Mutations in a minibinder designed against lipoate–protein ligase

The target was a lipoate–protein ligase from Pseudomonadota, possibly a single domain of it: MPEILITEKPPGGKLFRVKLRLEGGRIARLRVEGDFFIHPEEALEAIEAVFLGGPATKRAVGEMLDSAVQSHPAQWFGITPDDLKAAIEKGIQEAGHGE

The starting design was an 85-residue helical minibinder: EEELRRLRALFEEFRRELPAALEEEGLAARFTPRDRRELFRDDPFWAALRVFMREIEAAGLSPEERRRALRRFGASVARQWLRRQ

Backbone model:
């Protein structure tokens, strides 16, 4: 399956990208890159890992991200958890519209 | 004013410690002088540095603990910066 690339620049935020691969309706790989920092860095690793094997749905993405954010308190600079959630949802929507 | 002065002083310490942090983590070849210059102009970096400053001011660190914290922070921001590539 090809990698889905979502690039966003939220209002008041910085440019970032989500690299997303889906397999059988589940998230096989997710990476976040861009003009942002997450402190401590372990939270970024946890966020990228939390989605693996999970359902590629809006509800599941919200729950998985909220779980990671709650379990790994961190400061976000440049983007917000909501910015990331919206980008992932867009990637999932794009895949569901595939022809 | 006074916070900005402390932030500039911390930035100078950070800048002095960054090369060692990069060497310790094996990042020196990947994190170029251009990367460093661009990082130092990055608004999110300065916001992160300000939060880091408040953390270390509250922690009461020894000089050695402070230097290690600066190096860990430097390695962290460098790794995150390099993800863009």
């Amino acid at each position: 399956m090809p990698e889905i690339l979502i690039t966003e620049k939220p209002p008041g935020g910085k440019l970032f990208r989500v690299k997303l691969r889906l397999e059988g309706g589940r998230i096989a790989r997710l990476r976040v890159e861009g003009d942002f920092f997450i402190h401590p860095e372990e939270a970024l690793e946890a966020i990228e890992a939390v989605f693996l094997g999970g359902p590629a749905t809006k509800r599941a993405v919200g729950e998985m991200l909220d779980s990671a954010v709650q379990s790994h308190p961190a400061q976000w600079f440049g983007i917000t958890p909501d910015d990331l959630k919206a980008a992932i949802e867009k990637g999932i929507q794009e895949a569901g519209h595939g022809e | 004013e006074e916070e900005l002065r402390r932030l500039r002083a911390l930035f100078e310490e950070f800048r002095r410690e960054l090369p060692a942090a990069l060497e310790e983590e094996g990042l020196a070849a990947r994190f170029t002088p251009r990367d460093r210059r661009e990082l130092f102009r990055d608004d999110p970096f300065w916001a992160a540095l300000r939060v880091f400053m408040r953390e270390i001011e509250a922690a009461g660190l020894s000089p050695e603990e402070r230097r290690r914290a600066l190096r860990r922070f430097g390695a962290s921001v460098a790794r995150q910066w390099l993800r863009r590539q």

The site comprised the target's strand residues Phe37, His39 and Phe77, loop residues including Lys14 and Asp35, and the helix residues Glu41, Leu44 and Glu48. The binder's third helix lay against the aromatic side chains, while its fourth reached from Phe37 to the acidic residues. All structures and outcomes here came from computational prediction rather than measurement, and real binding may differ. Each candidate carried mutations in the binder and was compared with the parent sequence, meaning the best design up to that point.

1. Pro44 to Thr scored level with the parent sequence and was not kept. At the start of the third helix, the proline had rested against the target's Lys14, Phe37, Phe77 and Gly78. Threonine retained both phenylalanines and added Phe36, but left Lys14 and Gly78, an exchange that apparently brought no net gain.

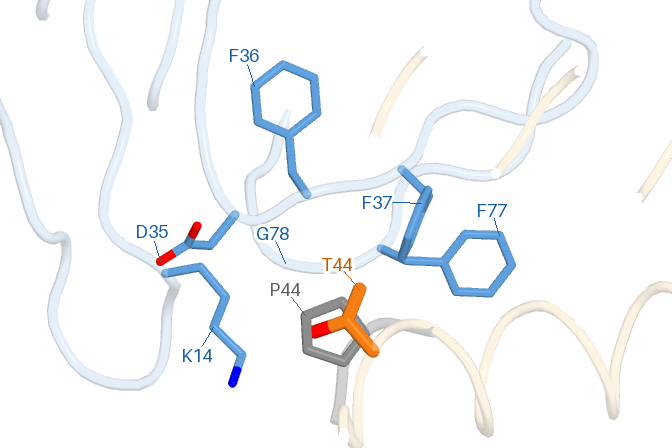
Binder Pro44 to Thr near target Lys14, Phe36, Phe37 and Phe77, with the old side chain in gray, the new one in orange and target residues in blue. Here and below, any dashes link polar atoms that lie close in one sampled model; the text goes by what most predictions agree on, which may be fewer bonds.

2. Leu39 to Phe together with Ala47 to Phe scored far below the parent sequence. Leu39, in the second helix, had touched the target's Phe37, and Ala47, in the third, its Phe77. With both enlarged, no reliable binding arrangement was predicted. The rings may have crowded the interface, although neither could be blamed individually.

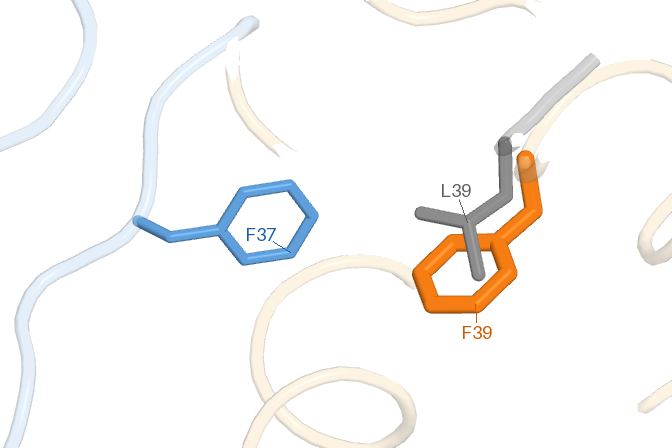
Binder Leu39 to Phe beside target Phe37.

3. Ala47 to Trp alone also scored below the parent sequence. The indole extended beyond the target's Phe77 to Phe37, Gln75 and Trp76, while binder Pro44 lost contact with target Gly78. Wider contact was therefore no advantage, perhaps because a small residue here let the helix sit closer to the target.

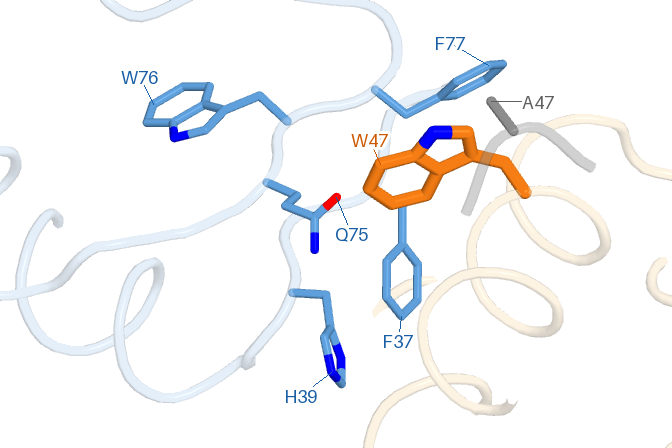
Binder Ala47 to Trp with target Phe37, Gln75, Trp76 and Phe77.

4. Asp42 to Glu, in the loop before the third helix, scored far below the parent sequence. Both acids lay near the like-charged Asp35 of the target, and with glutamate, binder Phe45 no longer met target Phe37. The longer side chain may have disturbed nearby packing without relieving the repulsion.

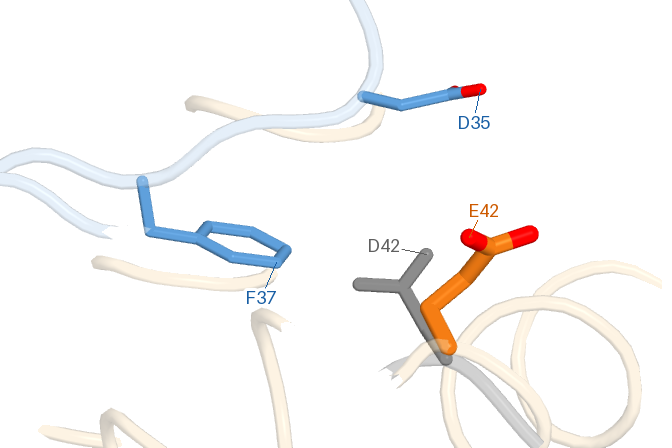
Binder Asp42 to Glu near target Asp35 and Phe37.

5. With Ala48 changed to Leu, the candidate scored above the parent sequence and replaced it. In the third helix, alanine had reached only the target's Phe77, whereas leucine spanned Phe37, His39 and Phe77, probably filling nonpolar space among the rings. Binder Asp42 also moved clear of target Asp35, though binder Gln80 lost its contact with target Leu44.

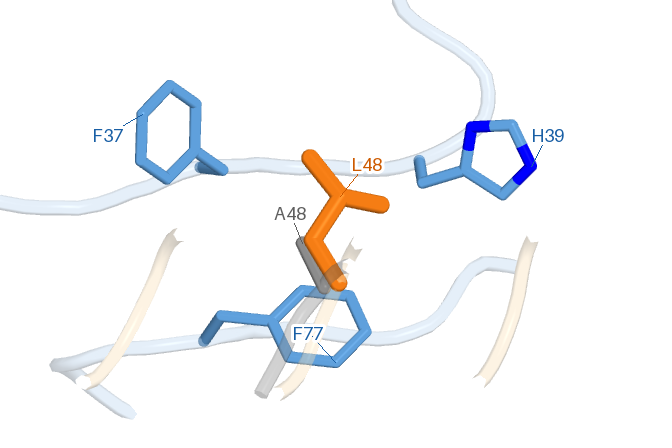
Binder Ala48 to Leu among target Phe37, His39 and Phe77.

6. Shortening Glu55 to Asp gave a candidate that scored below the parent sequence. From farther along the third helix, glutamate had lain against the target's His39 and formed a hydrogen bond with it. Aspartate had the same charge but only grazed the histidine, suggesting that reach mattered.

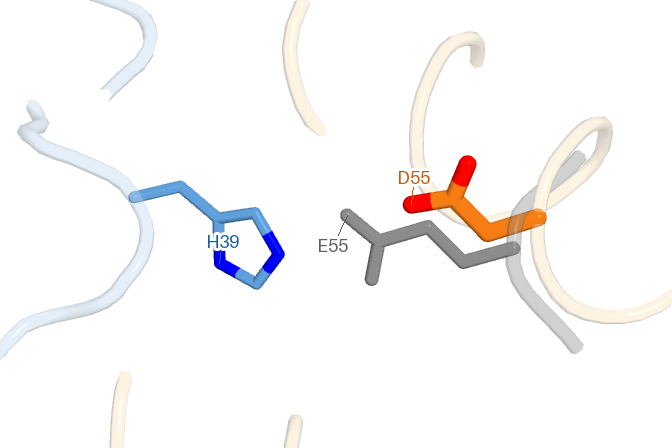
Binder Glu55 to Asp beside target His39.

7. Leu48 to Glu combined with Val51 to Ala scored far below the parent sequence. Leu48 had occupied the target's aromatic patch, and Val51 had met its Gln75 and Phe77. The binder now adopted a different position, in which neither new residue held a consistent contact. The cost of burying a carboxylate among the rings was a plausible cause, but the mutations were not separated.

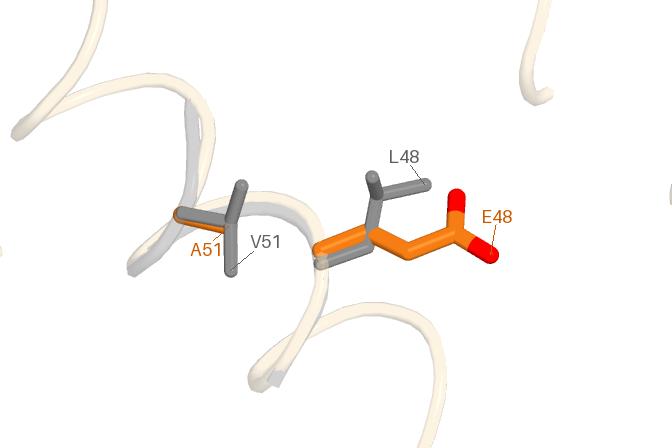
Binder Leu48 to Glu and Val51 to Ala, with the two designs superimposed.

8. Leu48 to Met with Arg83 to Ala scored about even with the parent sequence, which was retained. Methionine preserved the contacts with the target's Phe37, His39 and Phe77. In the fourth helix, Arg83 had formed a salt bridge with target Glu48, hydrogen-bonded to the Val32 backbone and touched Leu44, whereas alanine merely brushed Glu33. Binder Arg84 also lost its bonds to target Gly34 and Asp35. These polar contacts seemed dispensable here, unless methionine offset their loss.

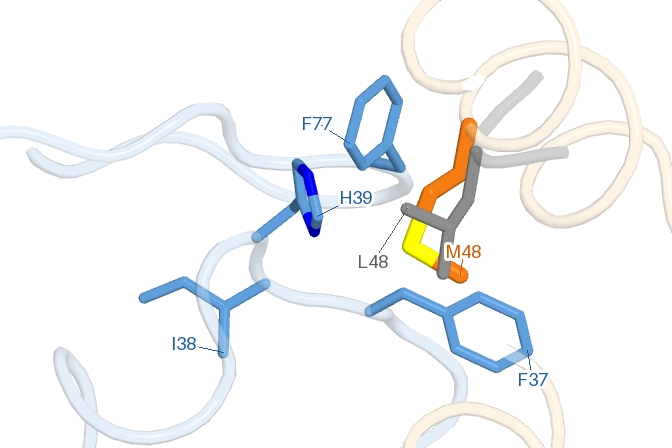
Binder Leu48 to Met with target Phe37, Ile38, His39 and Phe77.

9. Reversing a charge by mutating Glu55 to Arg produced a candidate that scored below the parent sequence. Arginine hydrogen-bonded to the target's Gln75 instead of His39, and binder Phe73 came against the histidine. As with aspartate, the bond to His39 was gone, and the new contacts apparently did not compensate.

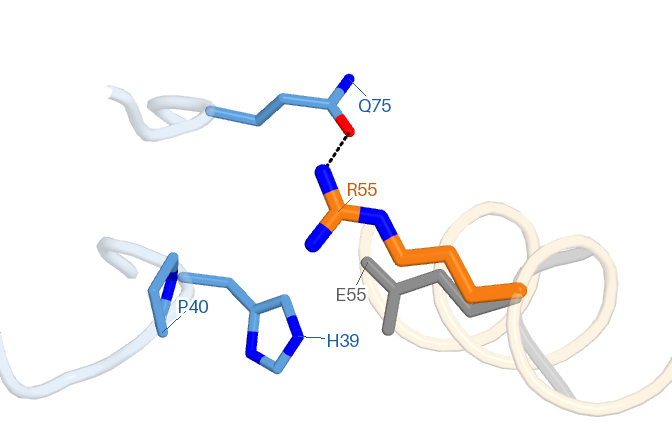
Binder Glu55 to Arg near target His39, Pro40 and Gln75.

10. Ala47 to Val scored below the parent sequence. Valine, like alanine, contacted only the target's Phe77, and binder Glu55 no longer lay snugly against target His39. Taken with the tryptophan result, this suggested little room at position 47, although valine's lower helix propensity may also have contributed.

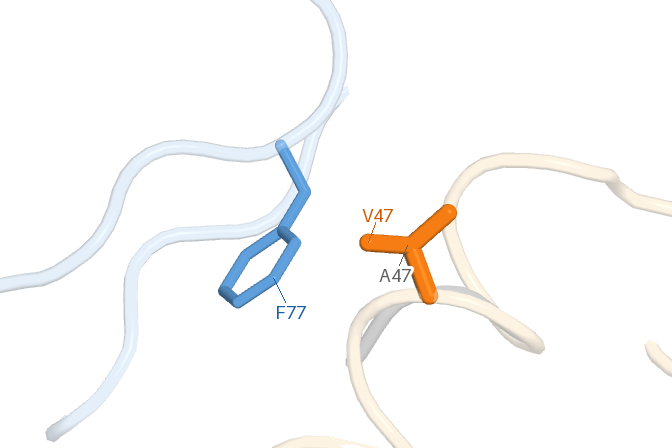
Binder Ala47 to Val beside target Phe77.

11. The candidate carrying Phe45 to Val, early in the third helix, scored below the parent sequence. Both side chains touched the target's Phe37, and binder Gln80 regained target Leu44, so the contacts offered no clear explanation. The smaller residue may have covered Phe37 less fully or supported the binder's own fold less well.

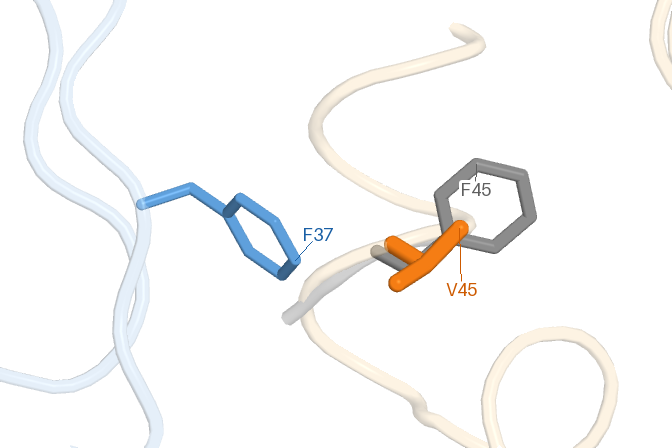
Binder Phe45 to Val beside target Phe37.

12. Ser76 to Ile, in the fourth helix, scored far below the parent sequence. Serine had sat against the target's Glu41 and donated a hydrogen bond to it. With isoleucine the model could not place the binder with confidence, possibly because a bulky nonpolar group crowded the carboxylate while offering it no partner.

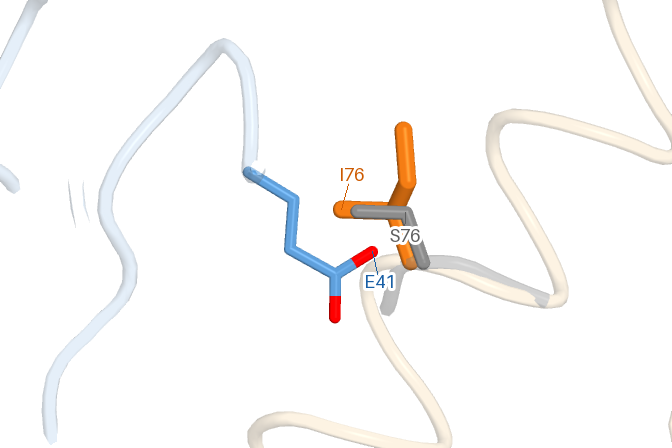
Binder Ser76 to Ile near target Glu41, with the candidate overlaid on the parent complex.

13. Gln80 to Leu, a turn farther along, likewise scored far below the parent sequence and left the binder's placement uncertain. Glutamine had fitted between the target's Phe37 and Glu41 and hydrogen-bonded to the backbone of Ile38. Leucine, though similar in size, could not make that bond, which probably helped fix the helix against the strand.

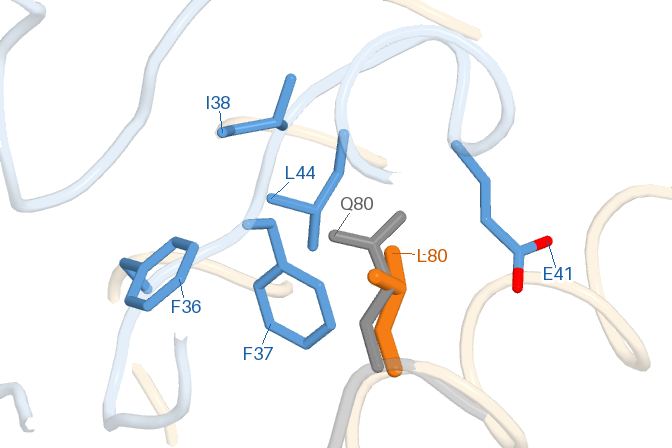
Binder Gln80 to Leu with target Phe36, Phe37, Ile38, Glu41 and Leu44.

14. Pro44 to Glu paired with Arg84 to Asp scored far below the parent sequence, and no dependable complex emerged. Pro44 had contacted the target's Lys14, Phe37 and Phe77. Arg84, at the end of the fourth helix, had bonded to the target's Gly34 backbone and formed a salt bridge with Asp35. In the parent's arrangement, one new acid would have faced aromatic rings and the other a like charge, so either could have been responsible.

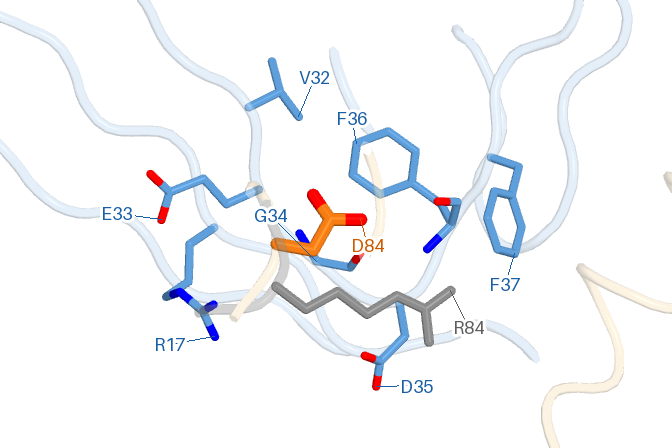
Binder Arg84 to Asp near target Glu33, Gly34 and Asp35, with the candidate overlaid on the parent complex.

15. Pro44 to Val paired with Val51 to Ala scored above the parent sequence, and both mutations were carried forward. Val44 kept the proline's contacts with the target's Lys14, Phe37 and Phe77 and added Phe36 and Gly78. Ala51 still touched target Phe77 but no longer Gln75. Binder Asp43 gained a salt bridge to target Lys14, while binder Glu55 lost its packing against target His39. Fuller nonpolar coverage at position 44 may have helped, but neither mutation was tested alone.

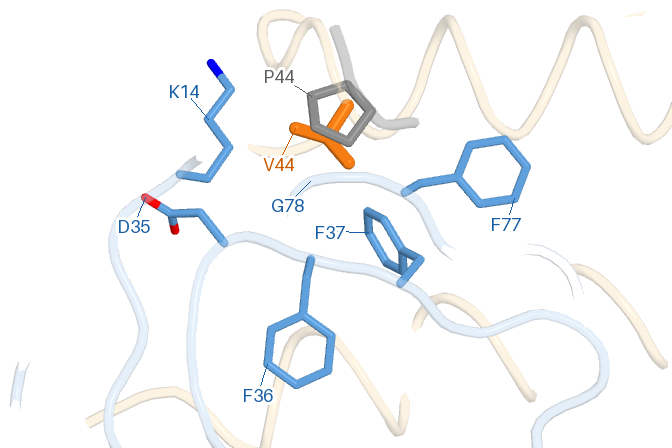
Binder Pro44 to Val with target Lys14, Phe36, Phe37, Phe77 and Gly78.

16. Asp42 to Asn scored above the parent sequence and became the new parent. By this stage the aspartate made only marginal contact with the target's Phe37. Asparagine, similar in size but neutral and able to donate a hydrogen bond, bonded to target Asp35. This benefit apparently outweighed the approach of binder Asp43 to the same acid.

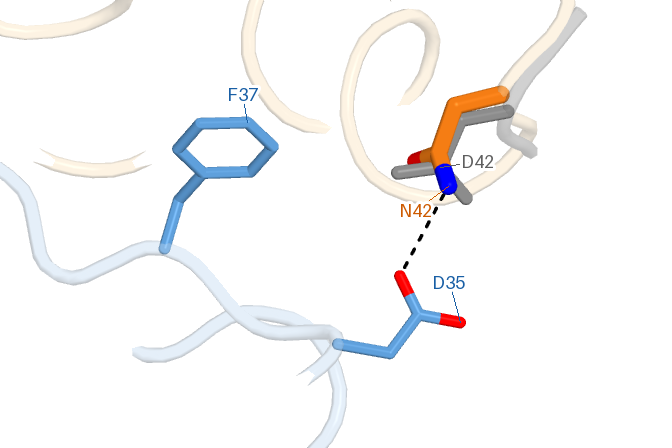
Binder Asp42 to Asn near target Asp35 and Phe37.

17. Changing Asn42 to His gave a candidate that scored below the parent sequence. Histidine leaned on the target's Asp35 without the hydrogen bond. Although binder Asp43 moved away from that acid, binder Phe45 lost target Phe37, as it had with glutamate at position 42. The loop thus seemed poorly suited to larger side chains here.

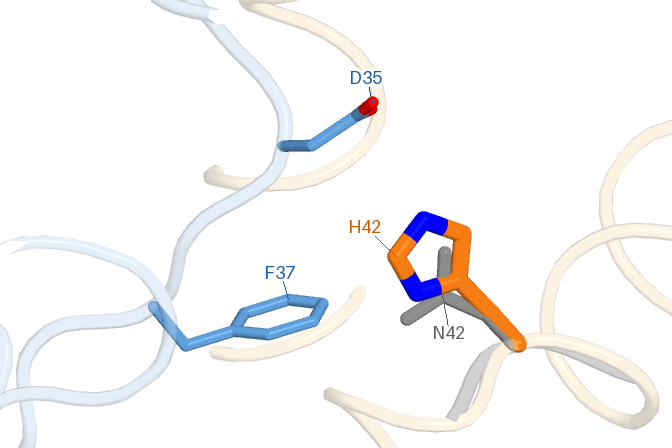
Binder Asn42 to His near target Asp35 and Phe37.

18. Arg41 to Lys, in the second helix, scored much the same as the parent sequence and was not adopted. Neither side chain made lasting contact with the target, consistent with the small effect of exchanging one positive residue for another.

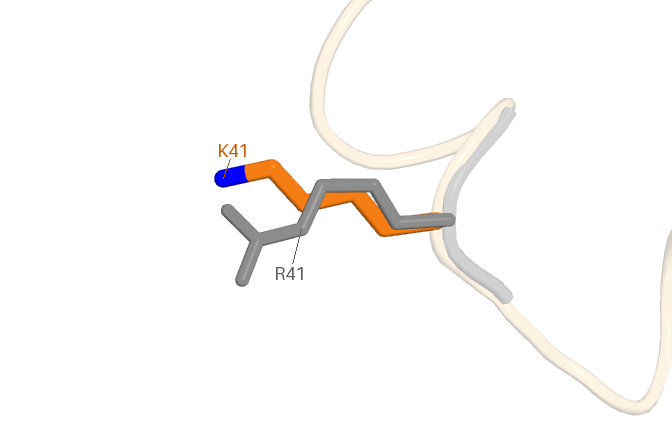
Binder Arg41 to Lys, with no target residue near enough to be drawn.

19. Leu70 to Ile with Arg72 to Lys, both in the fourth helix, scored on a par with the parent sequence, which stayed in place. Neither original residue had engaged the target consistently, and Ile70 did not either. Lys72 formed a salt bridge with the target's Glu42, but the pair brought no gain, perhaps because water weakens such bridges at an interface's edge.

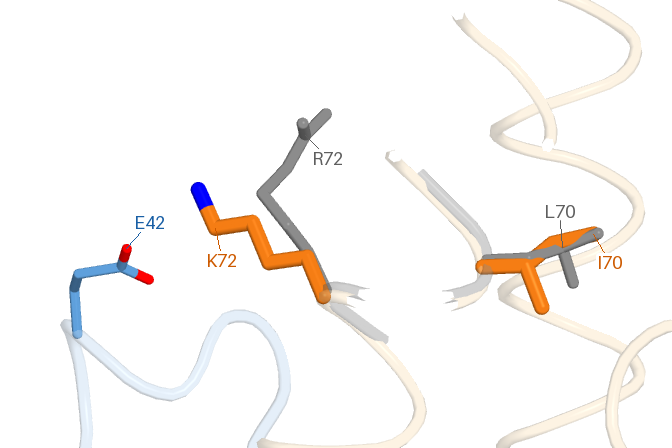
Binder Arg72 to Lys and Leu70 to Ile, with target Glu42.

The best design overall was candidate 16, which carried Asp42 to Asn, Pro44 to Val, Ala48 to Leu and Val51 to Ala. It scored far above the starting design, and its interface was predicted with confidence.

Its sequence was: EEELRRLRALFEEFRRELPAALEEEGLAARFTPRDRRELFRNDVFWALLRAFMREIEAAGLSPEERRRALRRFGASVARQWLRRQ

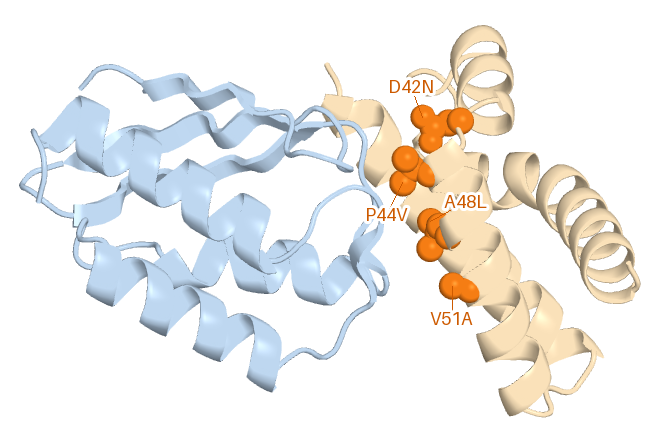
The final complex, with the target in pale blue, the binder in pale orange and side chains that differ from the start as orange spheres.

Overall, the predictions favored nonpolar coverage of the target's Phe37, His39 and Phe77, with side chains sized to each position. On the binder, this meant leucine or possibly methionine at 48, phenylalanine at 45 and a small alanine at 47, along with Val44 and Ala51, which were supported only as a pair. Around this patch they favored hydrogen bonds of suitable reach: binder Asn42 to target Asp35, Glu55 to target His39, and Gln80 to the target's Ile38 backbone, with a small polar Ser76 beside target Glu41. The binder's Arg79, Arg83 and Arg84 complemented the target's Glu41, Glu48 and Asp35, although Arg83 appeared replaceable in the one combination tried.

The predictions disfavored extra bulk at binder position 47, an acid or a larger residue at 42, a shorter or oppositely charged residue at 55, and nonpolar replacements at 76 and 80. Acids at 44, 48 or 84, facing the target's rings or its Asp35, also appeared best avoided, though each was tested only alongside another mutation.